# Mutating an antibody Fv against ribosomal protein bL9

The target is bacterial large ribosomal subunit protein bL9: MKVILQKDIKGTGKKGELHEVSDGYARNYLFPRGLAVEASKNALNELENREAAKAHHLAEEKKQAEENAKVIETKTLSIKAKAGASGRLFGAVTAKEIAEELKAQTGIAVDKRKIITPEIKAYGEYTCEVKLNQGITAKLMVQIGE

The starting Fv, with its heavy (HC) and light (LC) chains each numbered sequentially: VH: QVQLQESGPGLVKPSETLSLTCTVSGFIKDDDLDHWVRQAPGKGLEWLGVITDDGVTYYNTPFTSRLTISVDTSKNQFSLKLSSVTAADTAVYYCARHTLDYDFHWGQGTLVTVSS VL: EIVLTQSPDFQSVTPKEKVTITCRASQSIRKSLHWYQQKPDQSPKLLIKHASTLLSGIPSRFSGSGSGTDFTLTINSLEAEDAATYYCQQDYSLLLTFGQGTKLEIK

The predicted pose of the binder on its target:
Amino acid sequence: MKVILQKDIKGTGKKGELHEVSDGYARNYLFPRGLAVEASKNALNELENREAAKAHHLAEEKKQAEENAKVIETKTLSIKAKAGASGRLFGAVTAKEIAEELKAQTGIAVDKRKIITPEIKAYGEYTCEVKLNQGITAKLMVQIGE
Amino acid sequence: QVQLQESGPGLVKPSETLSLTCTVSGFIKDDDLDHWVRQAPGKGLEWLGVITDDGVTYYNTPFTSRLTISVDTSKNQFSLKLSSVTAADTAVYYCARHTLDYDFHWGQGTLVTVSS
Amino acid sequence: EIVLTQSPDFQSVTPKEKVTITCRASQSIRKSLHWYQQKPDQSPKLLIKHASTLLSGIPSRFSGSGSGTDFTLTINSLEAEDAATYYCQQDYSLLLTFGQGTKLEIK
């Protein structure tokens, strides 16, 4: 039988938790002592609805992250920078600048802390890793030029 | 890590009282049920009775006149006394603790022989 | 008293075969039925609770089914280590009862 705890049970469960217990244990121990009540059909439906909504939300986030990853992986991000006579950039290209250009060129906003980039101190092509929601990652090609 | 350990005499004379104690380590008793079960040599499992943490007992019908189960929550122990024993009471005796999430934690068992 | 009757009492089985053990209750016990494995000189070990819920650490070849009066323990692709005596047990009432046991041997 499924029950909802009415009080904390040390080391085992907390008030409000749903537990499956034996019928004899519920009727002869839990219910007479006010420790649990039988889970109503309505209470079980509400719990199922909350879990389904959470799962749907997570699934939508994952789908969006997968779509964003496809866009990111099909794009070479062009970033203009200035270099000195030695070929060294006057300022390094950082994850912040990459995030800003990614948003500008694709509309996809990513936290700079979720971009893993090599040290970019010269013109050239670089591969970065973008961490998206739900464990989805994307490979971002970045080209630094004049 | 939960452990239950039976202790008591392994040999009891007929007509005397069999007395066992179960000591539980690894967690504090909280809304658990404590059981005694026995198994005669070569036979199946036979439930004897149960006690709640607040001292309410339920005994298997054949034992209601001979069986006493008690609990000492301060020592995390519970006990069995079976009076007027005969050779038919020779068995391995197990203590067990039933938790809310429905795990029966069993002791190792102790053989008690009833013999002159 | 709720009586649990197991079938068969004894079965000799070839490794890799499917084994089915049944337990019938004398009245409805809903899903308050549990399955134990006991090897010689050992304590009983809980395999399945509430008719069908497999305990953590128990191999997936074990499964349980049933509700009401008729219950089944299934071992899919038997292994040598599964040679043991199996018991069903009910706690629909606080007056617990066990089935008489089913002994499995490997051919």

Every structure and binding outcome here comes from calculation, not experiment.

## HC T99L

What does leucine in place of this CDR-H3 threonine do?

Prediction: Computed affinity is about the same, and the starting design remains the parent. Neither residue holds a steady contact with the target.

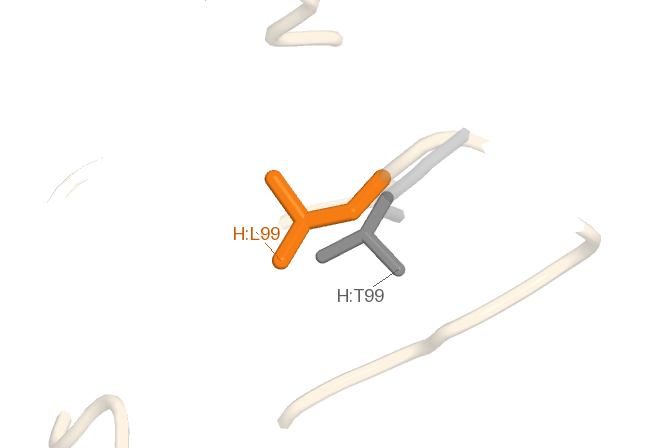
HC T99L, with the old side chain gray and the new one orange; target residues, blue in close-ups, are too distant to appear here. Each close-up shows one of several predicted models, with close polar atoms joined by dashes; a bond that most other predictions lack is treated as absent in the text.

## LC H50M

How does methionine compare with histidine in CDR-L2?

Prediction: The calculation favors this mutant, which becomes the parent. Methionine gives up a hydrogen bond to the target E20 backbone but keeps the packing against E20 and V21 and reaches S22. Its flexible side chain may fit this stretch more closely.

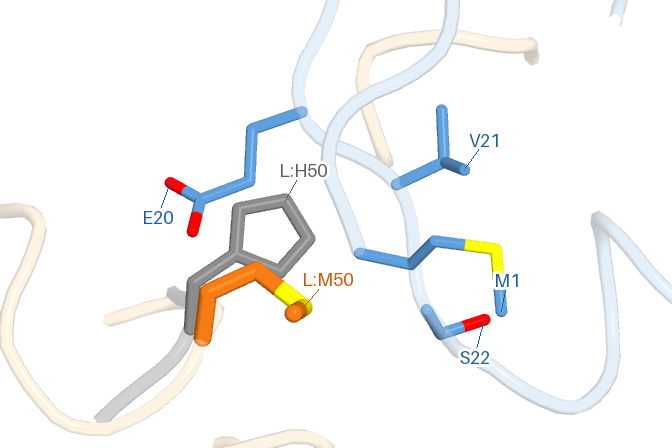
LC H50M beside target M1, E20, V21 and S22.

## HC D31G/T99L

What if HC T99L is paired with a glycine in CDR-H1?

Prediction: Modelled affinity is higher, and both mutations carry forward. HC D31 contacts target I9, T12, Y25 and Y29, whereas glycine has no lasting partner, so the contacts do not explain the gain. HC T99L alone changes little in the starting design, which points to D31G, perhaps because it avoids burying a charge.

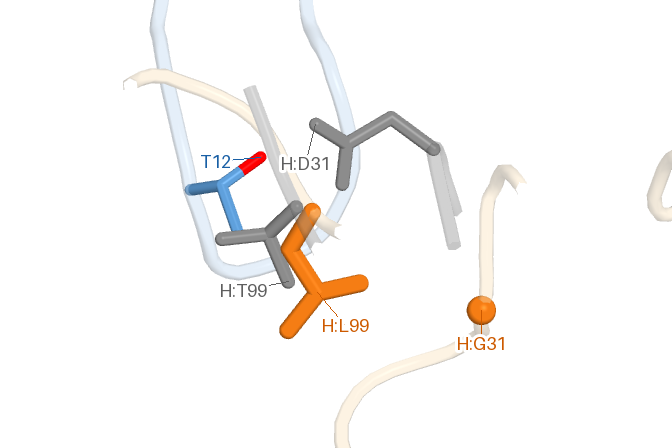
HC D31G/T99L near target T12, with the old binder laid onto the new pose.

## HC D32Y with LC M50H/Y92A

What happens when CDR-H1 gains a tyrosine, CDR-L3 loses one, and LC H50 returns?

Prediction: The trio is favored by the calculation and becomes the parent. HC Y32 only grazes target Y29, giving up aspartate's hydrogen bonds to Y25 and Y29. However, the backbone of HC D30 and G31 now bonds to target K10, T12 and Y25, suggesting a better-seated loop.

LC H50 recovers its bond to target E20. LC A92 loses tyrosine's contacts with target D23 and R27 but keeps the backbone bond to G24. No single mutation can take the credit.

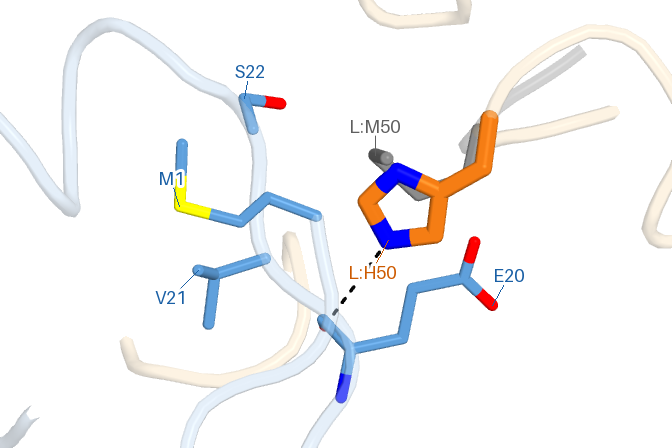
LC M50H beside target M1, E20, V21 and S22.

## HC L33A/L99N with LC S32D

What comes of replacing two leucines and adding an acid to CDR-L1?

Prediction: Computed affinity is lower, so the parent stays. HC A33 loses leucine's packing against target Y25 and Y29, although HC N99 now rests against target T12. LC D32 puts a negative charge beside target D23. Both lost packing and repulsion could contribute.

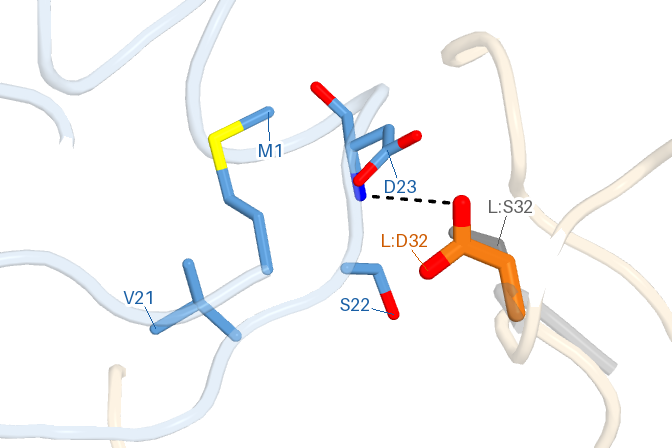
LC S32D with target M1, V21, S22 and D23.

## HC T52M/L100N

How do a longer residue in CDR-H2 and a polar one in CDR-H3 fare together?

Prediction: The calculation strongly disfavors the pair, and it is dropped. HC L100 nestles among target L5, T12, H19, V21 and Y25. Asparagine hydrogen-bonds to H19 but loses L5 and V21, while HC M52 keeps target Y29 and adds N28. A polar amide in a largely hydrophobic patch is a plausible cause, though neither mutation is tested alone.

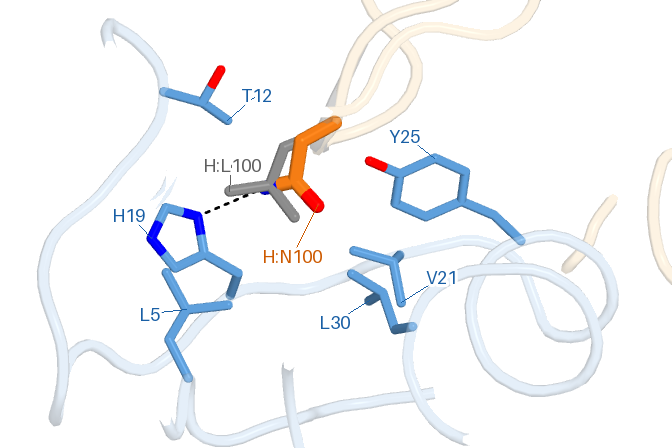
HC L100N among target L5, T12, H19, V21, Y25 and L30.

## LC S32T/S93G

What if one serine grows and another shrinks?

Prediction: Expected affinity hardly moves, and the parent is kept. LC T32 still lies against target S22 and bonds to the D23 side chain instead of its backbone, while LC H34 loses its bond to S22. LC position 93 only brushes target G24 and N28 either way.

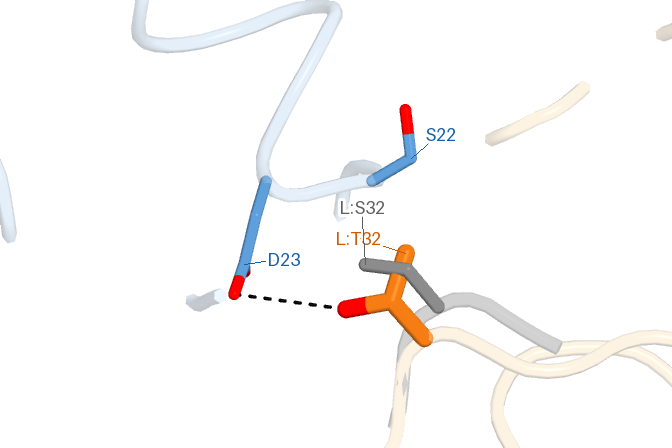
LC S32T next to target S22 and D23.

## HC K29T

Does it matter whether this CDR-H1 residue is lysine or threonine?

Prediction: The calculation has no clear preference, so lysine stays. Threonine keeps the contact with target G11 and adds T12, but HC D30 and L100 lose some contacts, possibly offsetting that addition.

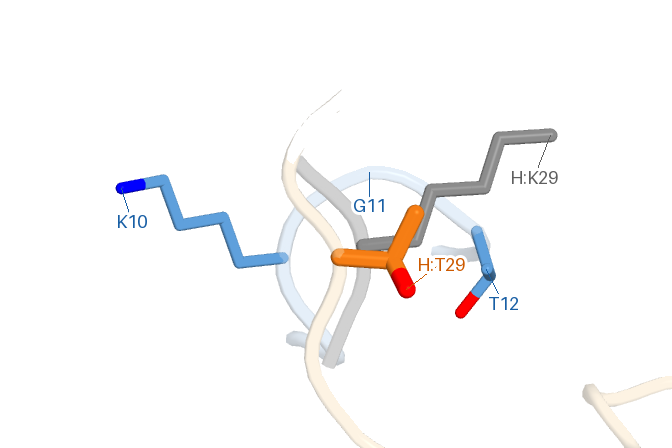
HC K29T alongside target K10, G11 and T12.

## LC A92S

What does an added hydroxyl do in CDR-L3?

Prediction: Modelled affinity is essentially unchanged, as is the parent. Both residues make the same backbone-to-backbone hydrogen bond with target G24, which needs no hydroxyl.

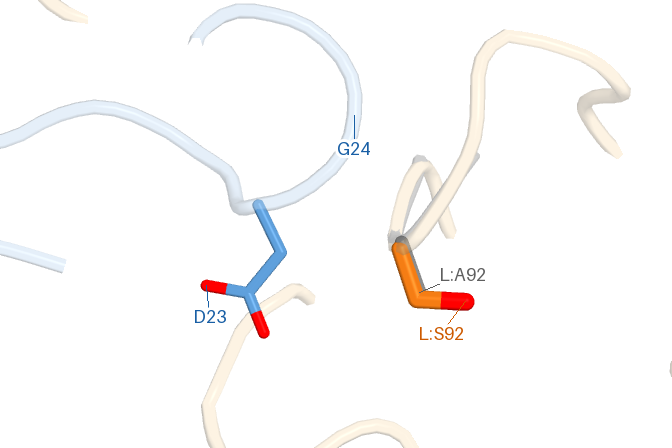
LC A92S near target D23 and G24.

## HC D101R

How does the interface respond to a charge reversal in CDR-H3?

Prediction: Arginine is disfavored by the calculation, and aspartate is retained. Both touch and hydrogen-bond to target H19, so the cost may be indirect: neighboring HC L100 loses its packing with target V21 and its backbone bond to Y25, and LC S32 loses contact with target S22.

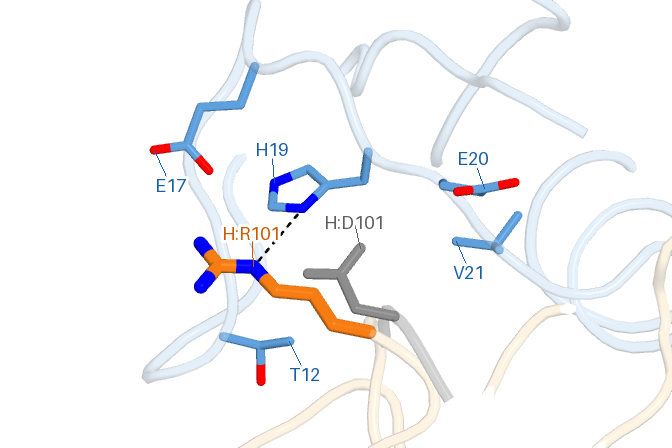
HC D101R with target T12, E17, H19, E20 and V21.

## HC L100I

What changes when this leucine becomes its isomer?

Prediction: Computed affinity holds about level, and the parent keeps leucine. Isoleucine gives up target L5 and the backbone bond to Y25 but still fits against T12, H19, V21 and Y25. A similar hydrophobic bulk appears to be enough.

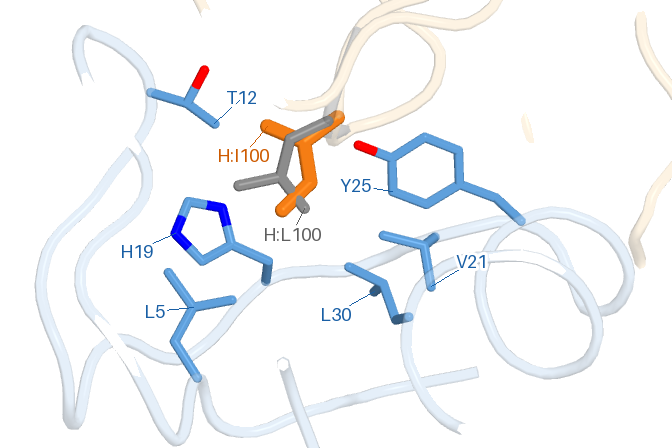
HC L100I among target L5, T12, H19, V21, Y25 and L30.

## LC H50K/D91K

What follows from placing lysines in both CDR-L2 and CDR-L3?

Prediction: Expected affinity is far lower, and the mutant is set aside. In the parent, LC H50 and D91 engage target E20, V21, S22 and G24. The mutant cannot be placed reliably on the target, so its contacts are unknown. Two long, positive side chains may not suit this closely hydrogen-bonded stretch.

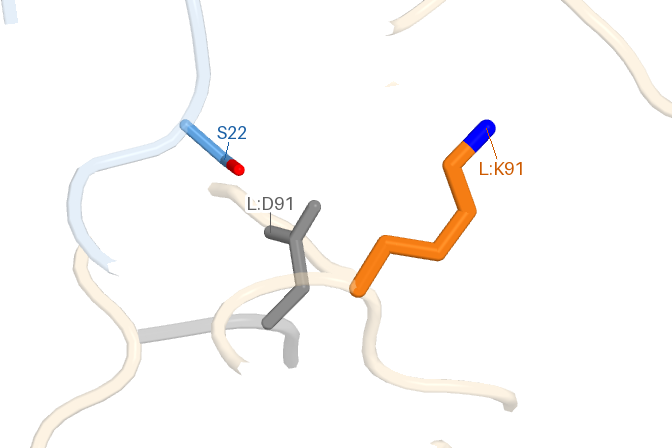
LC D91K with target S22.

## HC L100I with LC S32H

What if HC L100I comes with a histidine in CDR-L1?

Prediction: This combination is heavily disfavored by the calculation, leaving the parent in place. HC L100I alone is neutral, which implicates LC S32H or the pairing. Histidine keeps serine's contacts, but LC H34 and H50 lose their bonds to target S22 and E20, and HC H98 leaves target Y25. The larger ring may displace its neighbors.

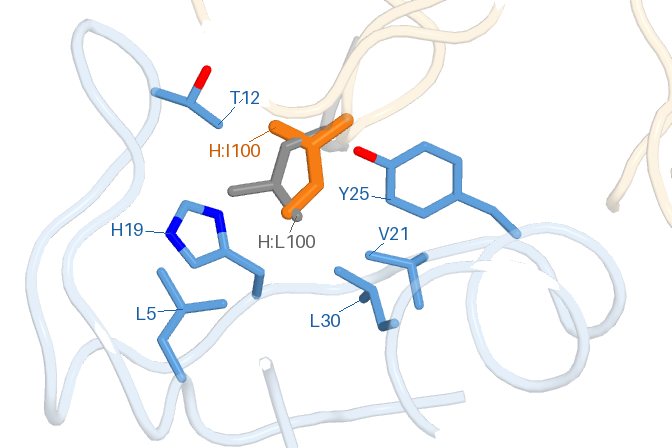
HC L100I in this mutant, with target L5, T12, H19, V21, Y25 and L30.

## HC L33A with LC D91G/A92S

What is the effect of trimming two side chains alongside LC A92S?

Prediction: Modelled affinity is lower, and none of the three is kept. HC A33 again loses target Y25 and Y29. LC G91 retains the backbone bond to target G24 but loses S22, as does LC H34. Since LC A92S alone is neutral, one or both truncations are probably responsible, despite new contacts elsewhere.

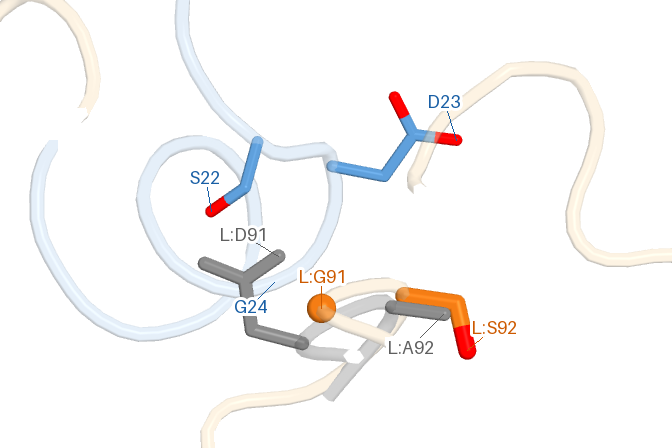
LC D91G/A92S beside target S22, D23 and G24.

## HC T52R

How does arginine fare in CDR-H2?

Prediction: The calculation disfavors it, so threonine remains. Arginine trades packing against target Y29 for a bond to the N28 backbone and brings its charge close to R33. Repulsion and lost packing may outweigh a new salt bridge between HC D53 and target R33.

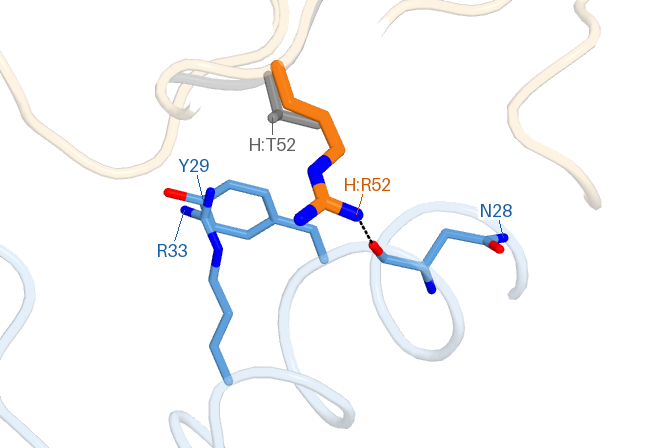
HC T52R near target N28, Y29 and R33.

## The resulting design

The best design overall carries HC D31G/D32Y/T99L and LC Y92A. Its predicted affinity is far higher than the starting design's, and its interface is modelled with moderate confidence.

Its sequence is: VH: QVQLQESGPGLVKPSETLSLTCTVSGFIKDGYLDHWVRQAPGKGLEWLGVITDDGVTYYNTPFTSRLTISVDTSKNQFSLKLSSVTAADTAVYYCARHLLDYDFHWGQGTLVTVSS VL: EIVLTQSPDFQSVTPKEKVTITCRASQSIRKSLHWYQQKPDQSPKLLIKHASTLLSGIPSRFSGSGSGTDFTLTINSLEAEDAATYYCQQDASLLLTFGQGTKLEIK

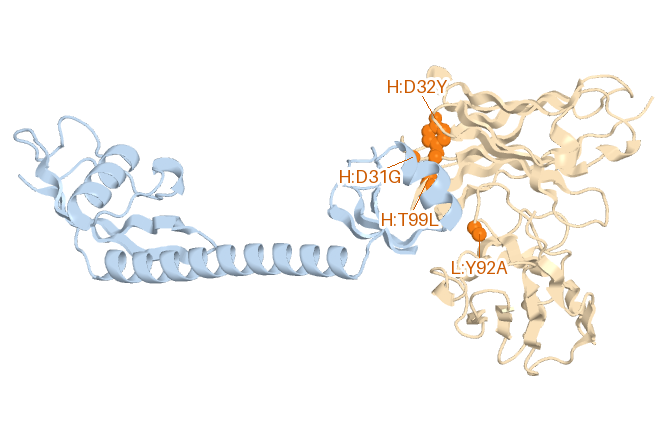
The final complex, with the target pale blue, the binder pale orange and side chains that differ from the start as orange spheres.

## What bL9 wants from a binder

The predictions favor hydrophobic side chains around target Y25: leucine or isoleucine at HC 100, and leucine at HC 33, which also covers target Y29. Nearby, they prefer glycine to aspartate at HC 31, in a loop that hydrogen-bonds through its backbone.

Along target E20 to G24, the favored design offers compact polar partners. LC D91 and H34 bond to target S22, LC 32 accepts serine or threonine, and LC 50 can be histidine or methionine. Alanine or serine suffices at LC 92, where the backbone makes the contact. Salt bridges pair HC D54 with target R33 and LC R30 with target D23.

The calculations argue against arginine at HC 52 or 101. With less certainty, because the evidence comes from combined mutations, they also discourage alanine at HC 33, asparagine at HC 100, aspartate or histidine at LC 32, lysine at LC 50, and replacing LC D91 with lysine or glycine.